Editing a minibinder against a bacterial helix-turn-helix regulator

The target is a bacterial helix-turn-helix transcriptional regulator.

Target sequence: MFFFAITELIPSHYSLSKKEFSRKEHLCWQFWELVIKHSHQHRDVAYYANSLSITPFYLSQLTKQYFNDVPKTLINRQVILKIKALLTHTTLSVNEIAIKLHFDDPSYLCRYFKRETDCSLSGYRQQYQRQ

Starting binder: NKEKKKKIISLLRSALESLKKLFKKRVEKIKNDDDDDDDDEKEERIPKLFRNFYEIFQFLQDMIVEVLASQ

Folding the sequences together gives this model.
Amino acid sequence: MFFFAITELIPSHYSLSKKEFSRKEHLCWQFWELVIKHSHQHRDVAYYANSLSITPFYLSQLTKQYFNDVPKTLINRQVILKIKALLTHTTLSVNEIAIKLHFDDPSYLCRYFKRETDCSLSGYRQQYQRQ
Amino acid sequence: NKEKKKKIISLLRSALESLKKLFKKRVEKIKNDDDDDDDDEKEERIPKLFRNFYEIFQFLQDMIVEVLASQ
């Protein structure tokens, strides 16, 4: 990871202030970065907890403390953003979006999007095509 | 138009990167503060900072998607 903040603090180069993120802060920061990078492929909390070498229970405690949300909520928000981007920026079919975002089948993608947004995939795309 | 849309998206992406840098710098500043205010205040300030930056980051991402969707 690039330590830009540390290098911007000229006195910190000479100081014994090696006070970067604590372990909790590191885990939360790493979780956030992992979700941004990998939510198109990995939607399960266990993947992220395993990547961080912590339990899903502990990850949940961290994200509640630092993000005021459970890990699944943070993951789902990023997945929905990526679905919306594909719906509005491309002409990919539901099946093609499911393949691209690693959904096992298009029916699950449809239920997932409807559950999270109260809007069907086709309804969402149609709404923005009219604008 | 298309050029205006690209410019807005570029500005929003630049804002995302600036926000990440500002967040890291802000956390570092709090941790390197050598004043008498101690662990209790720092313990509350940093989680609140994470929440605020997370919410702003999400808002900027939502705006990028909305601009992509617009005509």

All structures and binding outcomes here come from prediction, and none has been measured.

The binder is changed by p.Lys25Ala, with no net effect on predicted binding. Neither side chain at this first-helix position makes steady contact with the target, which probably explains the indifference. The starting design remains the incumbent, the best so far and the basis for further edits.

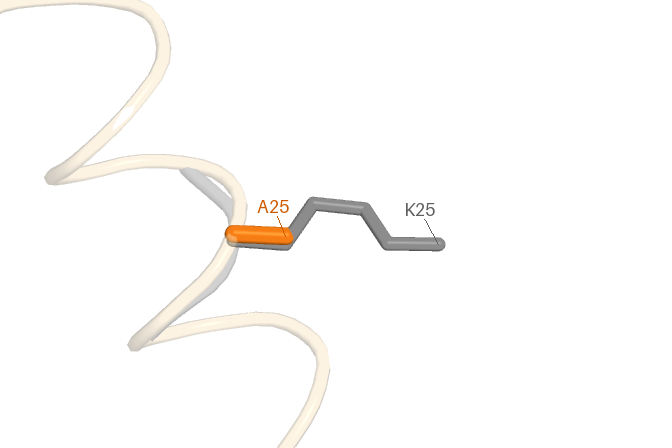
The p.Lys25Ala site, with the old side chain gray, the new one orange, and no target residue (blue in other close-ups) near enough to draw. Only one of the repeated predictions is pictured each time, with dashes for its possible hydrogen bonds; the text follows the consensus of the predictions, so the two can differ.

With p.Phe50Thr, the binder is predicted to bind less avidly. Phe50, in its second helix, nestles among target Glu25, Cys28, Trp29, Tyr66 and Phe67. The variant cannot be placed reliably, but small, polar threonine would likely leave this largely aromatic pocket underfilled.

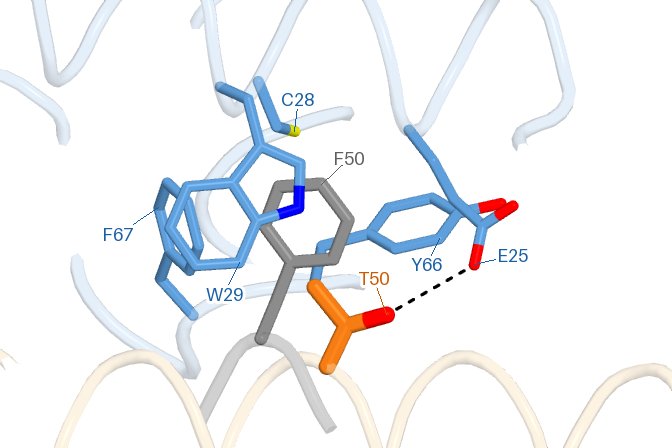
p.Phe50Thr amid target Glu25, Cys28, Trp29, Tyr66 and Phe67.

The modelled interaction between the target and the p.Phe23Pro variant suffers. Binder Phe23 rests against target Trp29. Proline removes that ring contact and may distort the first helix, though the variant's position is too uncertain to tell.

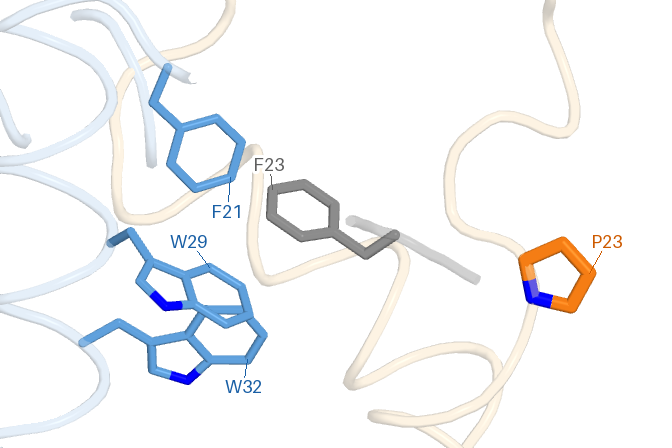
p.Phe23Pro overlaid on the earlier pose, near target Phe21, Trp29 and Trp32.

The binder is changed by p.Phe50Ile/p.Phe57Ile/p.Leu68Phe, and predicted binding is impaired. The edits disturb the binder's Phe50 pocket contacts, Phe57 against target Trp32 and Ile36, and Leu68 against target His89. No dependable arrangement emerges, and the blame cannot be divided.

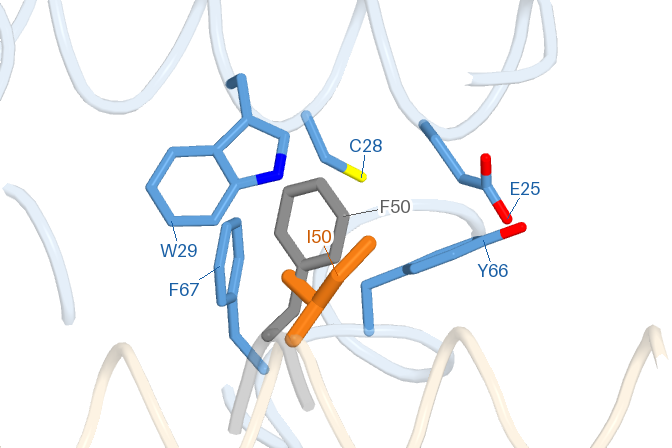
p.Phe50Ile among target Glu25, Cys28, Trp29, Tyr66 and Phe67.

With p.Phe57Ile alone, the binder is expected to bind less avidly, and its placement is uncertain. Isoleucine is still hydrophobic, so the loss suggests that target Trp32 and Ile36 prefer the broad face of an aromatic ring.

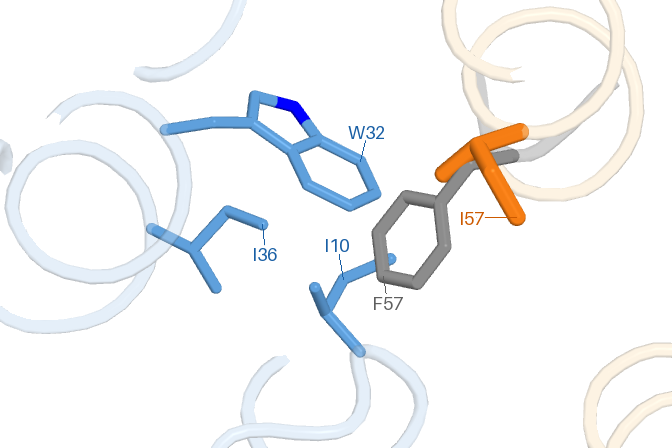
p.Phe57Ile beside target Ile10, Trp32 and Ile36.

The computed interaction with the p.Pro47Asp variant suffers. Binder Pro47, in the second helix, leans on target Tyr66. The variant has no trustworthy pose, but aspartate plausibly puts a charge where the ring favors a nonpolar neighbor.

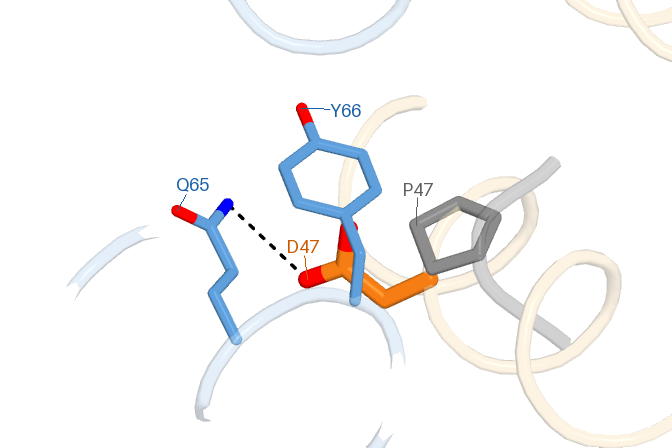
p.Pro47Asp next to target Gln65 and Tyr66.

The binder is changed by p.Lys20Tyr/p.Ile46Ser/p.Ala69Trp, and what follows for predicted binding is impairment. In the incumbent, Lys20 grazes target Trp29, Ile46 lies against target Glu25, and Ala69 meets target Thr88 and Tyr128. Serine may lose packing and tryptophan may crowd its site, but the uncertain model singles out neither.

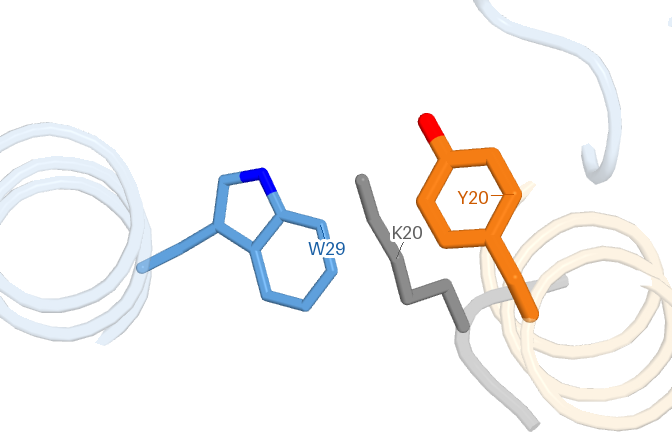
p.Lys20Tyr overlaid on the earlier pose, near target Trp29.

With p.Ile46Phe, the binder is predicted to bind less avidly and finds no clear seat. The space beside target Glu25 may suit isoleucine's shape better than a larger, rigid ring.

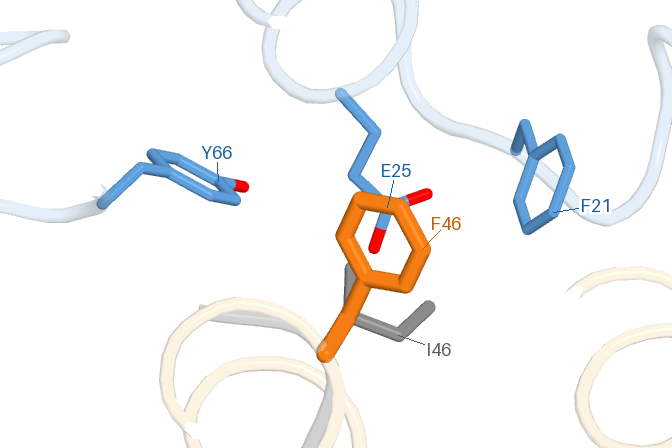
p.Ile46Phe near target Phe21, Glu25 and Tyr66.

The modelled interaction with the p.Arg51Met/p.Gln61Arg/p.Val65Pro variant suffers badly. Binder Arg51 lies along target Phe67 and Asn68, its backbone hydrogen-bonded to that of target Tyr66. Binder Gln61 hydrogen-bonds to target Gln78, and both it and binder Val65 touch target Leu81. A proline in the second helix is a natural suspect, but the variant is not reliably placed and no edit is isolated.

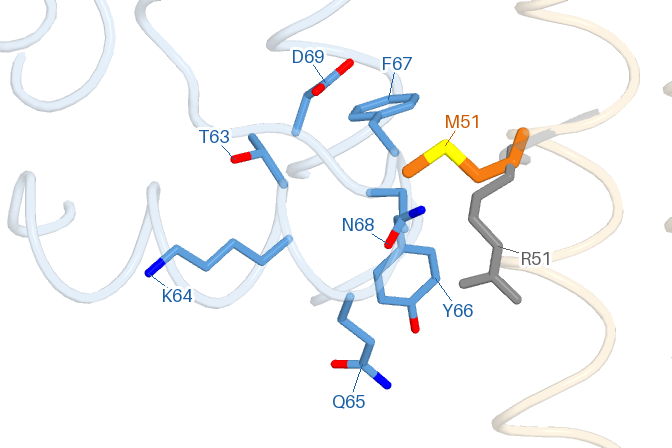
p.Arg51Met overlaid on the earlier pose, along target Thr63 to Asp69.

The binder is changed by p.Val27Arg, which impairs predicted binding and leaves the pose in doubt. Val27, in its first helix, sits against target Phe21. Long, charged arginine is probably a poor substitute for that compact, nonpolar contact.

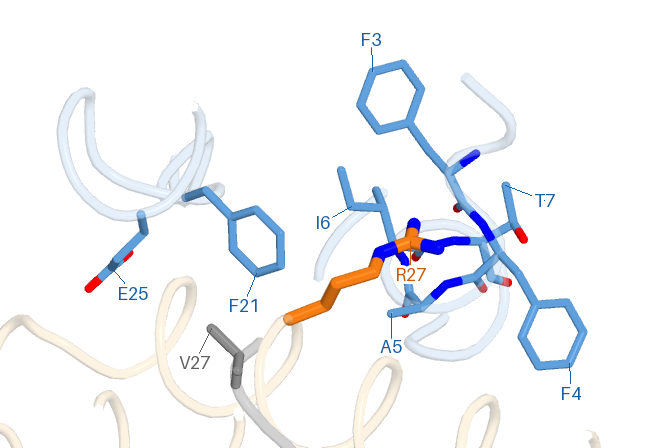
p.Val27Arg overlaid on the earlier pose, near target Phe3 to Thr7, Phe21 and Glu25.

With p.Phe50Tyr, the binder is expected to bind less avidly, again without a credible pose. Only a hydroxyl is added, so the pocket around target Trp29, Tyr66 and Phe67 may lack either room or a hydrogen-bond partner for it.

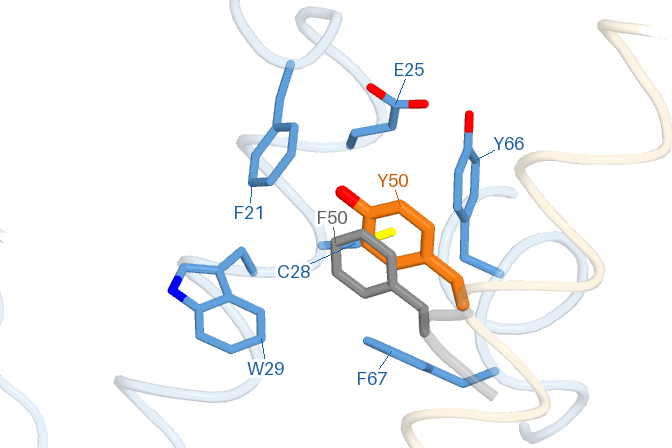
p.Phe50Tyr among target Phe21, Glu25, Cys28, Trp29, Tyr66 and Phe67.

The computed interaction with the p.Val27Thr variant suffers, and its geometry is unresolved. Threonine has nearly valine's shape but swaps a methyl for a hydroxyl. Together with the arginine result, this suggests that target Phe21 needs a nonpolar partner. The starting design is still the incumbent.

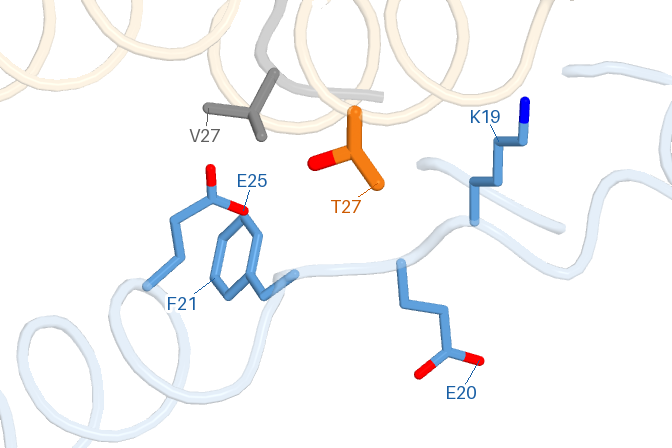
p.Val27Thr overlaid on the earlier pose, near target Lys19, Glu20, Phe21 and Glu25.

The binder is changed by p.Lys24Phe, and what follows for predicted binding is a large enhancement. In its first helix, lysine reaches only target Trp29, whereas phenylalanine also meets target Tyr14, Lys18 and Phe21. The ring probably helps by filling an aromatic cluster that a flexible, charged chain leaves mostly unused. Elsewhere, binder Tyr54 and Gln61 gain hydrogen bonds to target Asp69 and the target Thr7 backbone, respectively, while binder Gln58 loses its bond to target Gln78. This variant becomes the incumbent.

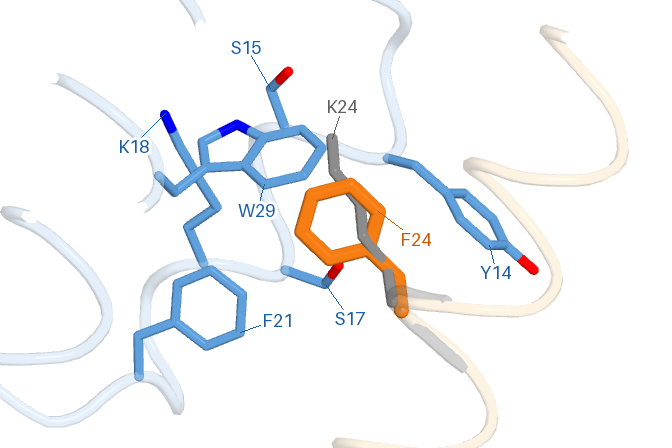
p.Lys24Phe in the new pose with the old binder overlaid, among target Tyr14, Lys18, Phe21 and Trp29.

With p.Lys21Ala/p.Phe57Gln/p.Gln61Glu, the binder is predicted to bind far less avidly. Its position 21 loses contact with target Tyr14. Its Gln57 hydrogen-bonds to target Trp32 but gives up target Leu9 and Ile36, while its Glu61 loses the bonds to target Thr7 and Gln78 and only brushes target Leu81. One new hydrogen bond apparently cannot repay these combined losses.

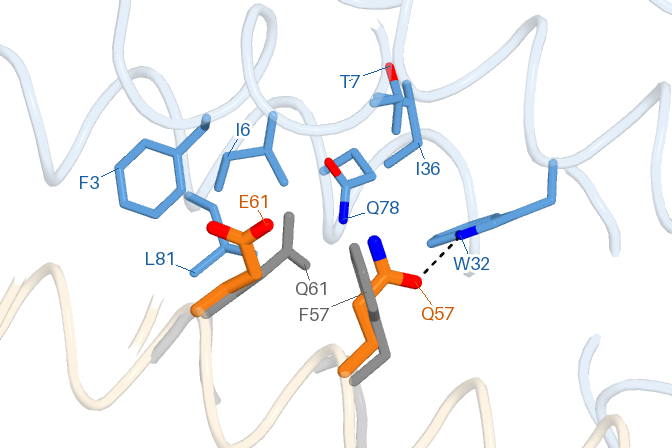
p.Phe57Gln/p.Gln61Glu near target Thr7, Trp32, Ile36, Gln78 and Leu81.

The modelled interaction with the p.Asn32His/p.Phe57Tyr/p.Gln58Asn variant benefits. Binder His32 settles against target Glu20, which asparagine only skims. Binder Tyr57 keeps the ring contacts with target Leu9, Trp32 and Ile36 and adds a hydrogen bond to that leucine's backbone. Binder Asn58 fits more closely against target Arg77 than glutamine does. Any of these could contribute, and all three carry forward in the new incumbent.

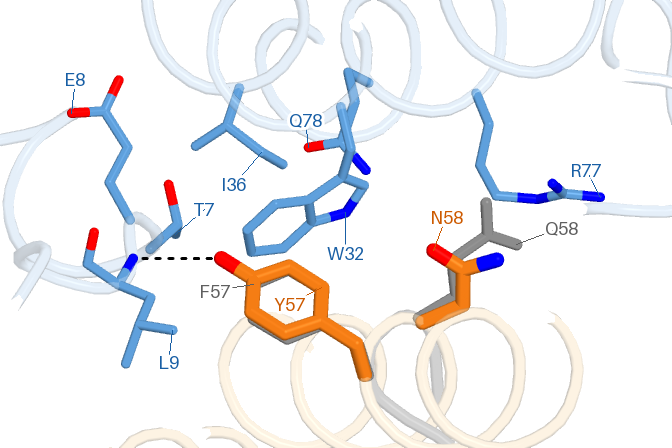
p.Phe57Tyr/p.Gln58Asn near target Leu9, Trp32, Ile36, Arg77 and Gln78.

The binder is changed by p.Leu16Val/p.Lys31Tyr/p.Phe50His, and predicted binding is severely impaired, with no reliable pose. The edits shorten a side chain touching target Leu9, remove the charge that pairs with target Glu25, and put a smaller, polar ring in the aromatic pocket. Each is a plausible cost.

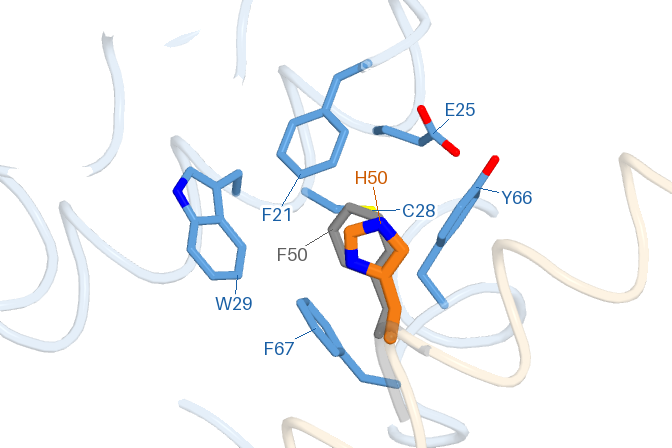
p.Phe50His among target Phe21, Glu25, Cys28, Trp29, Tyr66 and Phe67.

With p.Phe23Tyr, the binder is expected to bind far less avidly. The ring keeps target Trp29 but loses target Phe21. Binder Lys20, Phe24 and Phe50 each lose a contact too, although binder Tyr54 gains target Trp32. Accommodating the hydroxyl may shift the surrounding packing.

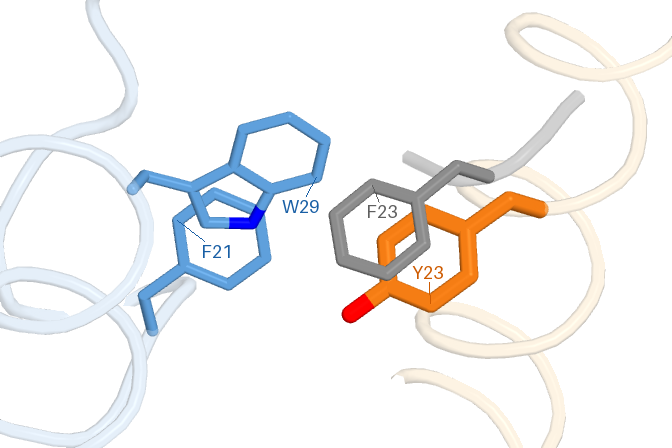
p.Phe23Tyr beside target Phe21 and Trp29.

The computed interaction with the p.Lys21Val/p.Phe50Tyr/p.Val65Trp variant suffers greatly, and its placement is unclear. Tyrosine at binder position 50 is already unfavorable alone in the starting design. Shortening the side chain beside target Tyr14 and adding bulk beside target Leu81 may compound the loss.

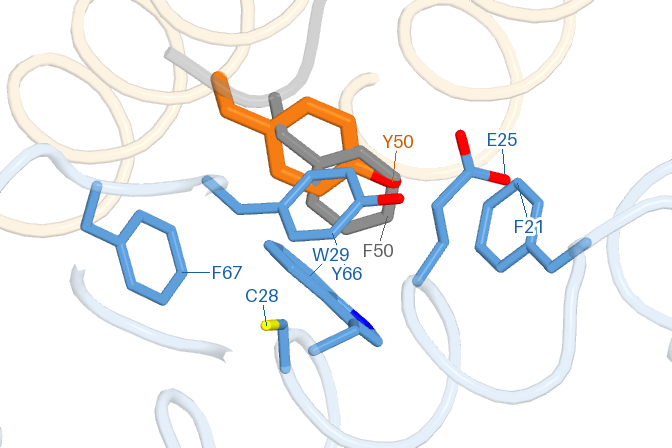
p.Phe50Tyr surrounded by target Phe21, Glu25, Cys28, Trp29, Tyr66 and Phe67.

The binder is changed by p.Pro47Ile, and what follows for predicted binding is enhancement. Isoleucine keeps proline's contact with target Tyr66 and extends to target Gln65. Binder Glu43 gains a salt bridge to target Lys24 and a hydrogen bond to target Tyr66, and binder Arg51 bonds to the target Lys64 backbone. Since aspartate fares poorly here, the gain probably reflects added nonpolar surface more than the mere removal of proline. This variant becomes the incumbent.

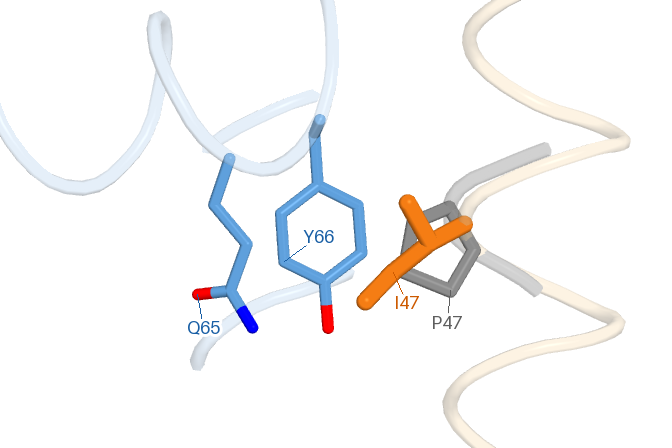
p.Pro47Ile next to target Gln65 and Tyr66.

The best design overall carries p.Lys24Phe/p.Asn32His/p.Pro47Ile/p.Phe57Tyr/p.Gln58Asn. It is predicted to bind far better than the starting design, with a confidently modelled interface.

Final binder: NKEKKKKIISLLRSALESLKKLFFKRVEKIKHDDDDDDDDEKEERIIKLFRNFYEIYNFLQDMIVEVLASQ

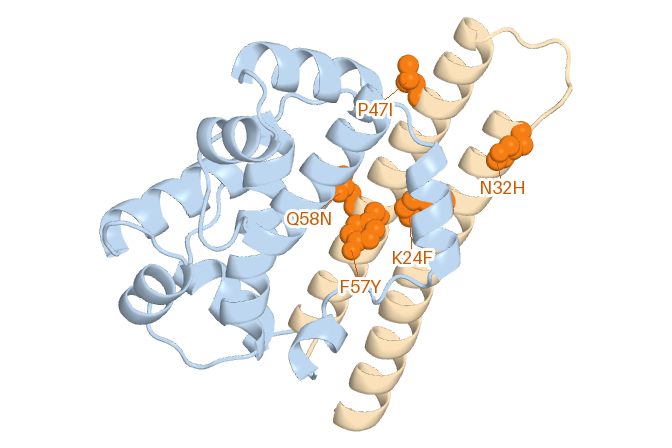
The whole final complex, with the target pale blue, the binder pale orange and the changed side chains as orange spheres.

The predictions favor a binder that covers the target's aromatic surface around Phe21, Trp29, Trp32, Tyr66 and Phe67. They call for phenylalanine at binder positions 23, 24 and 50, valine at 27, and isoleucine at 46 and 47. Binder position 57 appears to need an aromatic ring against target Trp32. Tyrosine serves there, although its bond to target Leu9 is absent from the final model.

Polar contacts border this core in the modelled complex: binder Lys31 with target Glu25, binder Glu43 with target Lys24, binder Asn58 and Asp62 with target Arg77, and binder Gln61 with target Gln78. These seem worth keeping, though none is tested alone. The predictions disfavor an added hydroxyl at binder positions 23, 27 and 50, a charge at 27 or 47, a bulky ring at 46, proline at 23, and smaller side chains at 50 or 57.